User: The target is a DUF5753 domain-containing protein from Actinophytocola sp.

Target sequence: MSVDTQGRLTTLTETAYNEVHPWGSALRRGNNLQESIQDQESTATRIRIFQPSVVPGLLQTAEYARRVIAMFHGQYSDTEPAAEIASRLNRQLALYETDRHFEFLITEAALRWRPGPLRLLLAQLHHIASLSTLDNVRIGLIPLGIEATTLNTHGFALYEGGGQDAWASVETIHAEMKVSAPEHLDVYRSRWSRLCESALVDEPAQEFLSGLVTELRAASAQ

Starting binder: MDLKKEFHEIYREQMLKYKDAIKSAKDFDKEIAEALIRFFYYIQEAHAKIMDLIDDGNEEEAEELIEEHKEEAEKFLKEFAKLLKKKKKKK

Computed backbone of the complex, before any changes:
């Protein structure tokens, strides 16, 4: 980041299109930055989230979130993650705001990833099934055995509507990248459309989840 | 309506009830955050047990557990409200 006033302004302008927010500094600052991020997310009326390797945070049970956050926090802080877990649970309240619409695309690999004992994962899968019955929530599941329609190398979220400019969020190991340039957003929108071609939705998705739970329960009984 | 669809609606309604509890704890100290997390652990573990019973066709047992779950959830919400009042008095 630039340290002089003119250089900082130029850097902030360039960063506004491809903002990189290191996790270490974001976790430490908390107050006004976190409120600003939450305000931006709270105004979007169409949210689309793709996750290839982990259950999306908005859909995580508390125990699943605790394990994920502990793995993440162990890299950056020795402090207890209780406040971070509670913050994640608070953000999930947005799912119950009926004027906001959420779409999720989740790979089978993400649904099978085990941040803890199998019982934790099974509870997580049941939780997803229940959330998918919300009228404003649509969950698409991408099975492992299908022919790929596009690359799924990293996750992303698209935030649109609510009277603000659209933007995308991409999480990396060390930072979050925020994308707002229209031509870059179109890349993510196009990727979303291609991923949707592979996804089971509605009752086929519910049947897929039920089958996965049955499979995992049977395997654990052996 | 089958029991699985009915329980999905009950679970959704329970999560809406907890929305107000979570909002009222906007400034989480560690004790409040841990209490809320333990509550969600209970709710989500009970939900998984009930769903397994429904999937296994043990609907009478599932209905009994649903009623116990509703009663315990209400008790926990009342205890959480008391914790919030206690924290306000300390200030």
């Amino acid at each position: 980041m630039s340290v002089d006033t003119q250089g900082r302004l130029t850097t902030l302008t360039e960063t506004a299109y491809n903002e990189v927010h290191p996790w270490g500094s974001a976790l430490r600052r908390g107050n006004n930055l976190q409120e600003s991020i939450q305000d931006q997310e709270s105004t979007a009326t169409r949210i689309r989230i793709f996750q290839p390797s982990v259950v999306p945070g908005l859909l995580q049970t508390a125990e699943y979130a605790r394990r994920v956050i502990a793995m993440f926090h162990g890299q950056y802080s020795d402090t207890e993650p209780a406040a971070e877990i509670a913050s994640r649970l608070n953000r999930q309240l947005a799912l119950y705001e009926t004027d906001r619409h959420f779409e999720f695309l989740i790979t089978e690999a993400a649904l099978r990833w085990r941040p803890g004992p199998l019982r934790l994962l099974l509870a997580q899968l049941h939780h997803i099934a229940s959330l998918s019955t919300l009228d404003n929530v649509r969950i698409g599941l991408i099975p492992l055995g299908i022919e790929a329609t596009t690359l799924n190398t990293h996750g992303f979220a698209l935030y649109e509507g609510g009277g603000q400019d659209a933007w995308a969020s991409v999480e990396t190991i060390h930072a979050e990248m925020k994308v707002s340039a229209p031509e870059h957003l179109d890349v993510y929108r196009s990727r979303w459309s291609r991923l949707c071609e592979s996804a089971l939705v509605d009752e086929p998705a519910q049947e897929f989840l039920s089958g996965l739970v049955t499979e995992l329960r049977a395997a654990s009984a052996q | 309506m089958d029991l699985k669809k009915e329980f999905h609606e009950i679970y959704r309604e329970q999560m809406l009830k907890y929305k107000d509890a979570i909002k009222s704890a906007k400034d989480f100290d560690k004790e409040i955050a841990e209490a809320l997390i333990r509550f969600f652990y209970y709710i989500q573990e009970a939900h998984a047990k009930i769903m397994d019973l429904i999937d296994d066709g043990n609907e009478e047992e599932a209905e009994e557990l649903i009623e116990e779950h509703k009663e315990e959830a209400e008790k926990f919400l009342k205890e959480f409200a008391k914790l919030l009042k206690k924290k306000k008095k300390k200030k």

Advisor: All structures and outcomes here are computed predictions, untested by experiment.

User: The binder's D52, in helix 2, hydrogen-bonds to the target's H126 and forms a salt bridge with R217. Does D to W at position 52 weaken or strengthen the predicted grip?

Advisor: It weakens it, so the starting design remains the incumbent. Tryptophan lies against the target's R119, L122 and R217 but keeps neither polar bond. The added bulk probably cannot compensate for them.

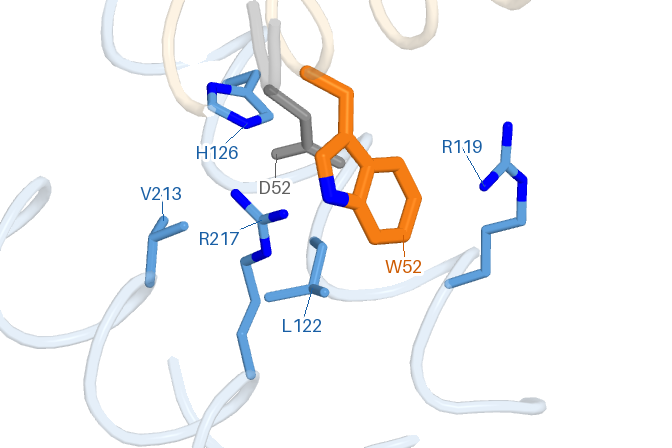
D to W at position 52 near the target's H126 and R217, with the old side chain gray, the new one orange and target residues blue. Here and below, any dashes link polar atoms that lie close in one sampled model; the text follows the consensus of the predictions, so the two can differ.

User: The binder's I37, in helix 2, rests against the target's A82 and I85. With I to E at position 37, would it be a poorer binder?

Advisor: Yes, a far poorer one in the prediction, and the mutation is dropped. No reliable bound arrangement emerges. A charge against this nonpolar patch would probably lose its water without finding a partner.

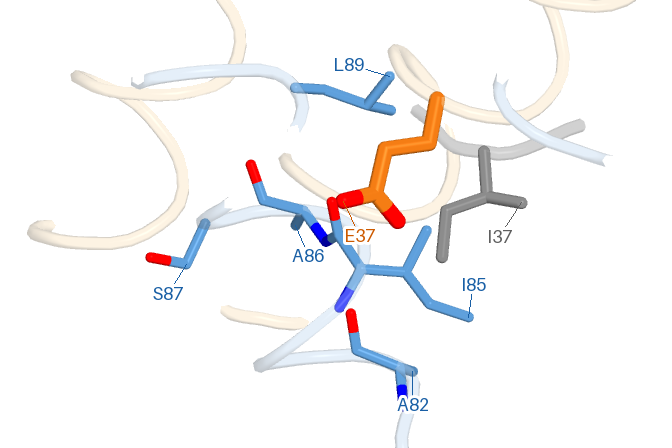
I to E at position 37, overlaid on the earlier pose, near the target's A82 and I85.

User: Suppose D to Q at position 52 replaces the aspartate that bonds to H126 and R217. What happens to binding?

Advisor: It is predicted to improve, and this variant becomes the incumbent. Glutamine keeps the H126 hydrogen bond and still touches R217, without the salt bridge. The charge therefore seems dispensable, though the contacts don't show why glutamine is better.

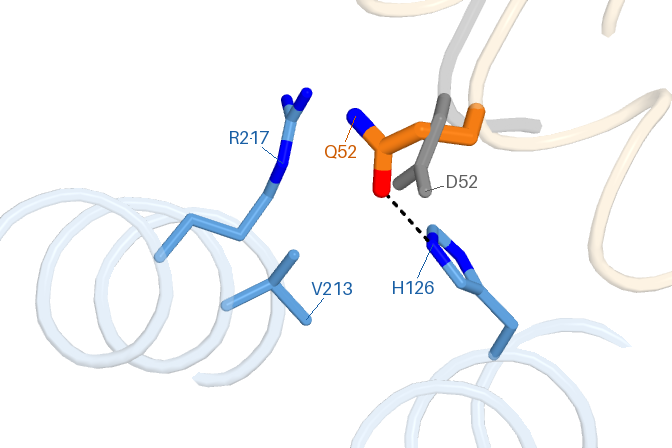
D to Q at position 52, with the target's H126, V213 and R217.

User: The binder's D55, in helix 2, only grazes the target's H126. What is the expected affinity change for D to N at position 55?

Advisor: A predicted decrease, so D55 stays. Asparagine makes no lasting target contact, and the binder loses its hydrogen bonds from Q52 to H126 and from H8 to the target's S130. The effect may be indirect.

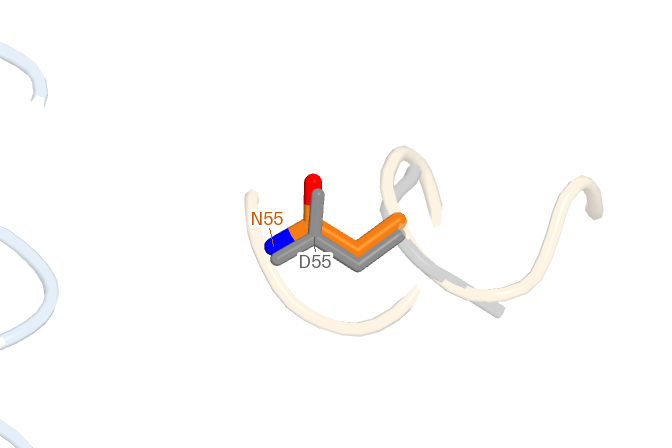
D to N at position 55, with the old binder overlaid on the new pose.

User: The binder's F40, in helix 2, sits against the target's L89. Does F to Y at position 40 make it stickier?

Advisor: No, it is modelled as about equally sticky, and F40 stays. Tyrosine meets L89 too, suggesting that the ring does the work and the hydroxyl adds little.

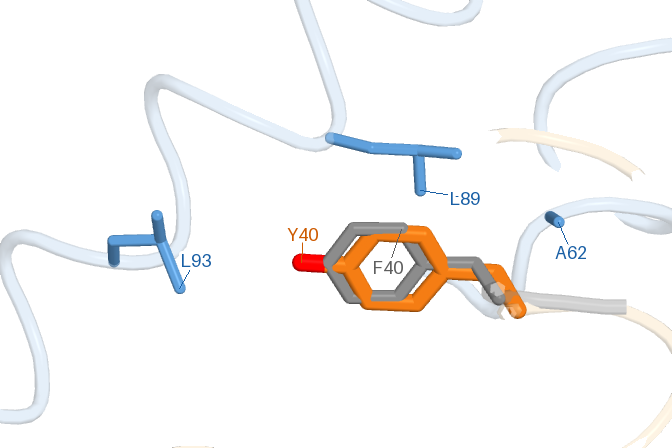
F to Y at position 40, with the target's A62, L89 and L93.

User: The binder's Q44, in helix 2, touches the target's T61 and hydrogen-bonds to the backbone of A62. How would Q to L at position 44 change the interaction?

Advisor: It would greatly weaken it, by the prediction, so Q44 stays. Leucine touches the target's T61 and H127 but cannot hydrogen-bond through its side chain. Leaving the A62 backbone without its partner is the likely cost.

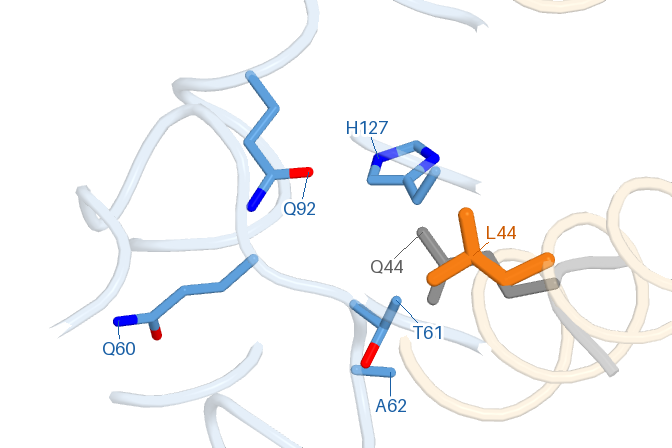
Q to L at position 44, with the target's T61, A62 and H127.

User: In binder helix 1, M15 and L16 touch the target's Y96 and I22 touches L93, while F40 in helix 2 meets L89. Do M to N at position 15, L to I at position 16, I to E at position 22 and F to W at position 40 together loosen or tighten the grip?

Advisor: They loosen the predicted grip sharply, and none is kept. The binder has no dependable placement on the target. Polar groups at 15 and 22 may spoil nonpolar contacts, or tryptophan may crowd its site, but no single mutation can be blamed.

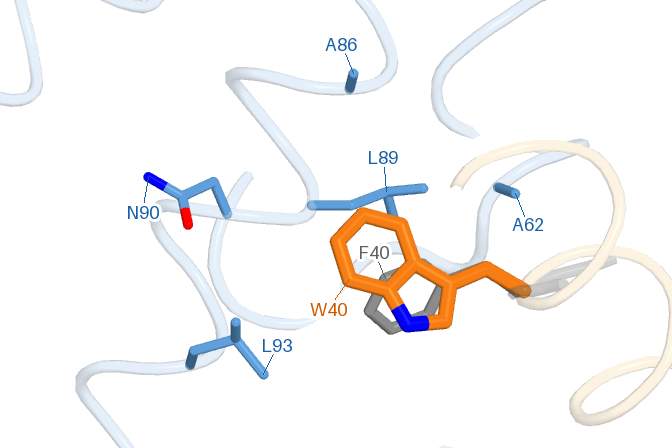
F to W at position 40, with the target's A86, L89 and L93.

User: The incumbent's Q52 hydrogen-bonds to H126 and touches R217. Would Q to M at position 52 make a poorer binder?

Advisor: Yes, a poorer one is predicted, so Q52 stays. Methionine still reaches R217 but loses the H126 bond, as tryptophan does. That shared loss suggests the position needs a polar tip.

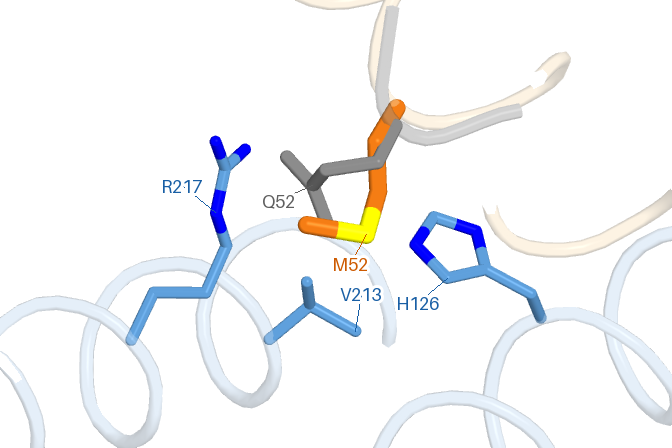
Q to M at position 52, with the target's H126, V213 and R217.

User: The binder's L36, in helix 2, lies against the target's A86. Suppose L to T at position 36 is introduced. What happens to binding?

Advisor: It is expected to improve, making this the new incumbent. Threonine still touches A86, and the binder's Y11 gains contacts with the target's H127 and S130. A smaller side chain may let the helix settle more comfortably. The Y11 contacts also appear in variants that bring no gain, so they are a doubtful explanation.

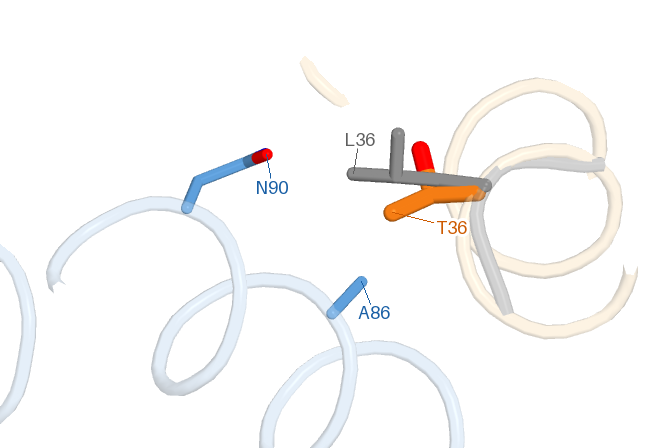
L to T at position 36, with the target's A86 and N90.

User: The binder's D29 sits in a loop, with no lasting target contact. What affinity change is expected for D to Q at position 29?

Advisor: A computed decrease, so D29 stays. Glutamine also makes no lasting contact, leaving the result unexplained by the interface. Aspartate often stabilizes turns and helix starts, and might do so here.

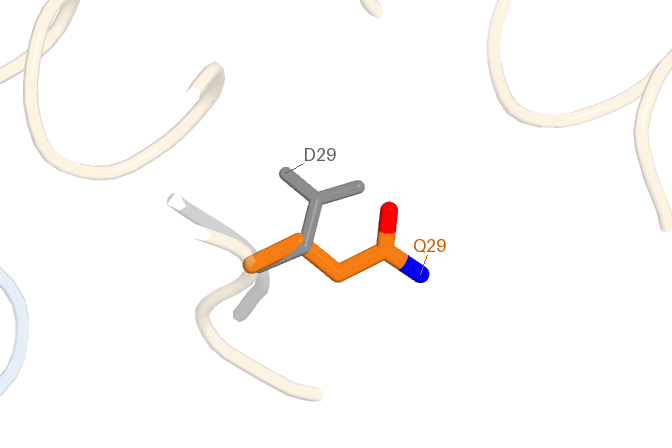
D to Q at position 29 in the binder's loop.

User: Q44 still touches T61 and bonds to the A62 backbone. Does Q to D at position 44 make the binder stickier?

Advisor: No, about equally sticky in the prediction, and Q44 stays. Aspartate preserves both interactions, although Y11 loses its contacts with H127 and S130. Set beside leucine, this suggests the backbone hydrogen bond matters more than side-chain length or charge.

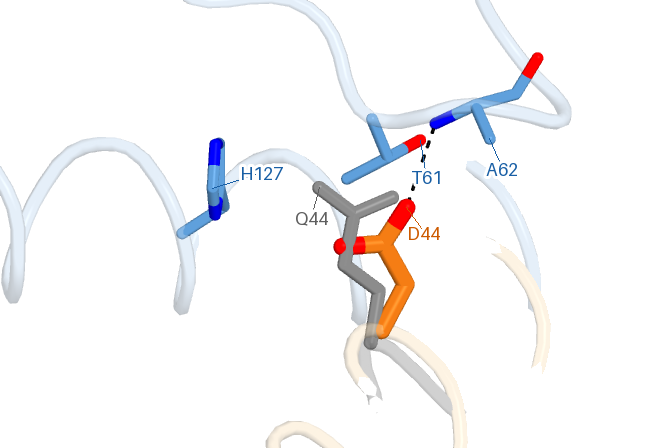
Q to D at position 44, with the target's T61, A62 and H127.

User: The binder's Y18, in helix 1, hydrogen-bonds to the target's N90 and leans on L93. How would Y to F at position 18 change the interaction?

Advisor: The prediction shows little change, so Y18 stays. Phenylalanine keeps the L93 contact and gives up the N90 bond, which apparently contributes little.

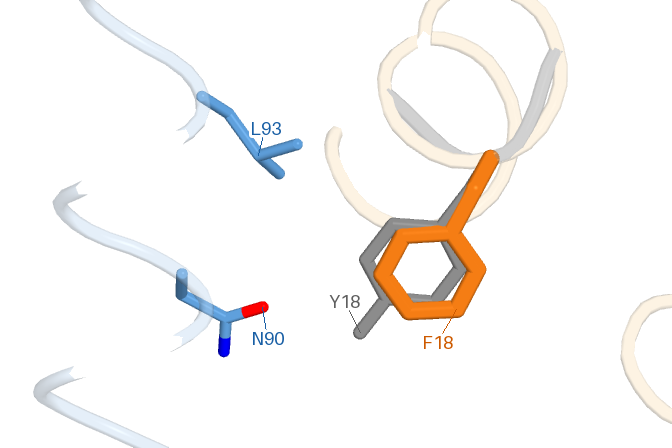
Y to F at position 18, with the target's N90 and L93.

User: The binder's H47, in helix 2, touches the target's H126 and hydrogen-bonds to S130. Does H to N at position 47 weaken or strengthen the grip?

Advisor: Neither: the predicted grip is essentially unchanged, and the incumbent stands. Asparagine keeps the S130 bond but leaves H126, while Q44 gains contact with H127. A small polar side chain seems sufficient.

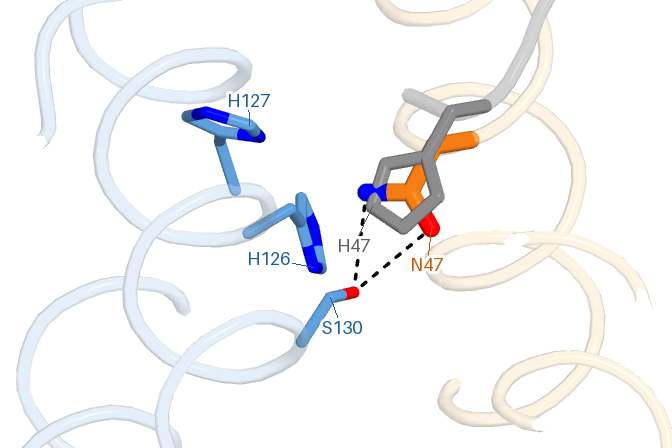
H to N at position 47, with the target's H126, H127 and S130.

User: In binder helix 1, E9 has no lasting target contact and I22 brushes the target's N90 and L93. In helix 2, Y41 touches A62 and E63 and hydrogen-bonds to R66, while H47 meets H126 and S130. Would E to A at position 9, I to V at position 22, Y to M at position 41 and H to N at position 47 together make a poorer binder?

Advisor: No, a better one is predicted, and all four enter the incumbent. A9 has no lasting contact, V22 skims L93, M41 touches E63 without the R66 bond, and N47 bonds to S130. The binder's Q44 and A48 gain contact with H127 and H126, respectively. Trimmer side chains may seat helix 2 better. Since N47 alone changes little, the gain probably involves the other mutations, but none can be singled out.

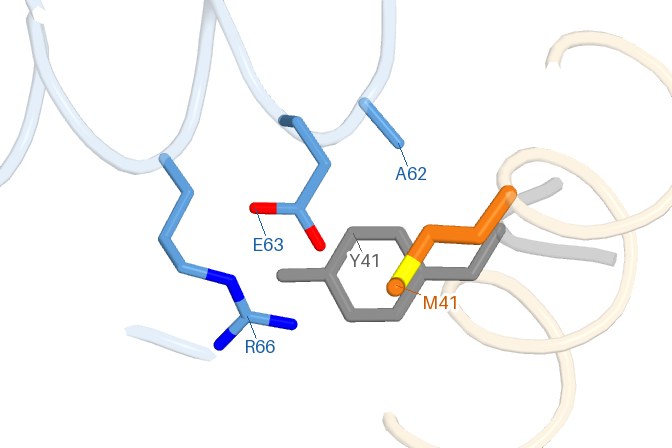
Y to M at position 41, with the target's A62, E63 and R66.

User: D29 still has no lasting target contact. Suppose D to Q at position 29 is introduced into this incumbent. What happens to binding?

Advisor: It is again predicted to weaken, so D29 stays. Glutamine forms no stable contact here either. The repeat fits a role for aspartate in the binder's own loop, though the contacts cannot confirm it.

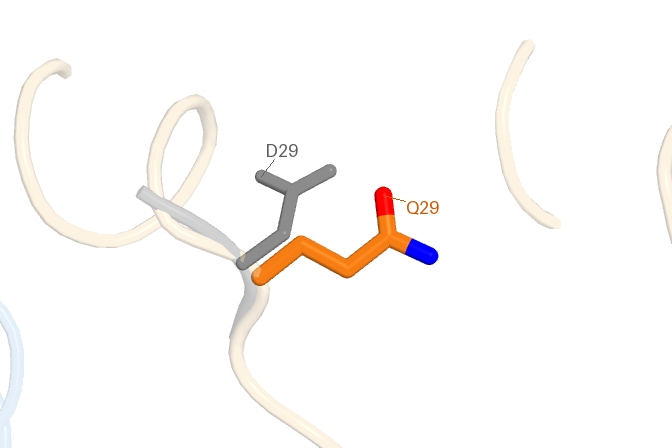
D to Q at position 29, in the loop of the binder.

User: Which design is best overall, and what does this target want?

Advisor: The incumbent, carrying A9, V22, T36, M41, N47 and Q52, is predicted to bind far better than the start, with a confidently modelled interface.

Final binder: MDLKKEFHAIYREQMLKYKDAVKSAKDFDKEIAEATIRFFMYIQEANAKIMQLIDDGNEEEAEELIEEHKEEAEKFLKEFAKLLKKKKKKK

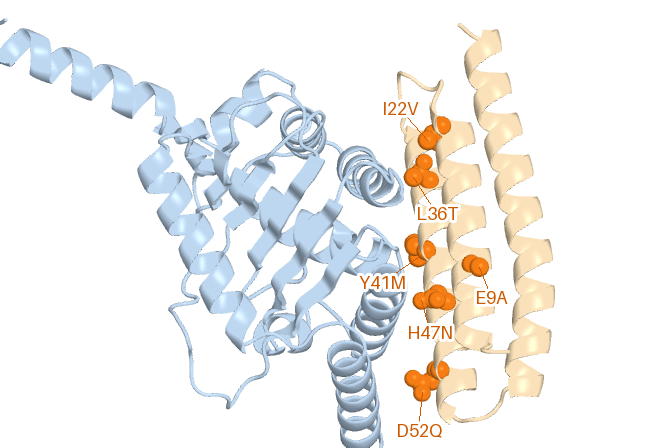
The final complex, with the target pale blue, the binder pale orange and side chains that differ from the start as orange spheres.

The predictions favor a nonpolar side chain at binder position 37 against the target's A82 and I85, and aromatic rings at 40 and 18 against L89 and L93, with or without a hydroxyl. At 36, facing A86, threonine is preferred to leucine.

They also favor polar side chains that hydrogen-bond to the target: glutamine or aspartate at 44 for the A62 backbone, asparagine or histidine at 47 for S130, and glutamine at 52 for H126. Binder H8 against S130, M15 against Y96 and D56 paired with R217 persist in the final interface, though none is tested alone.

The changes to avoid, by these predictions, are glutamate at 37, nonpolar replacements at 44 or 52, and amides in place of the aspartates at 29 and 55, even though those two have little or no contact with the target.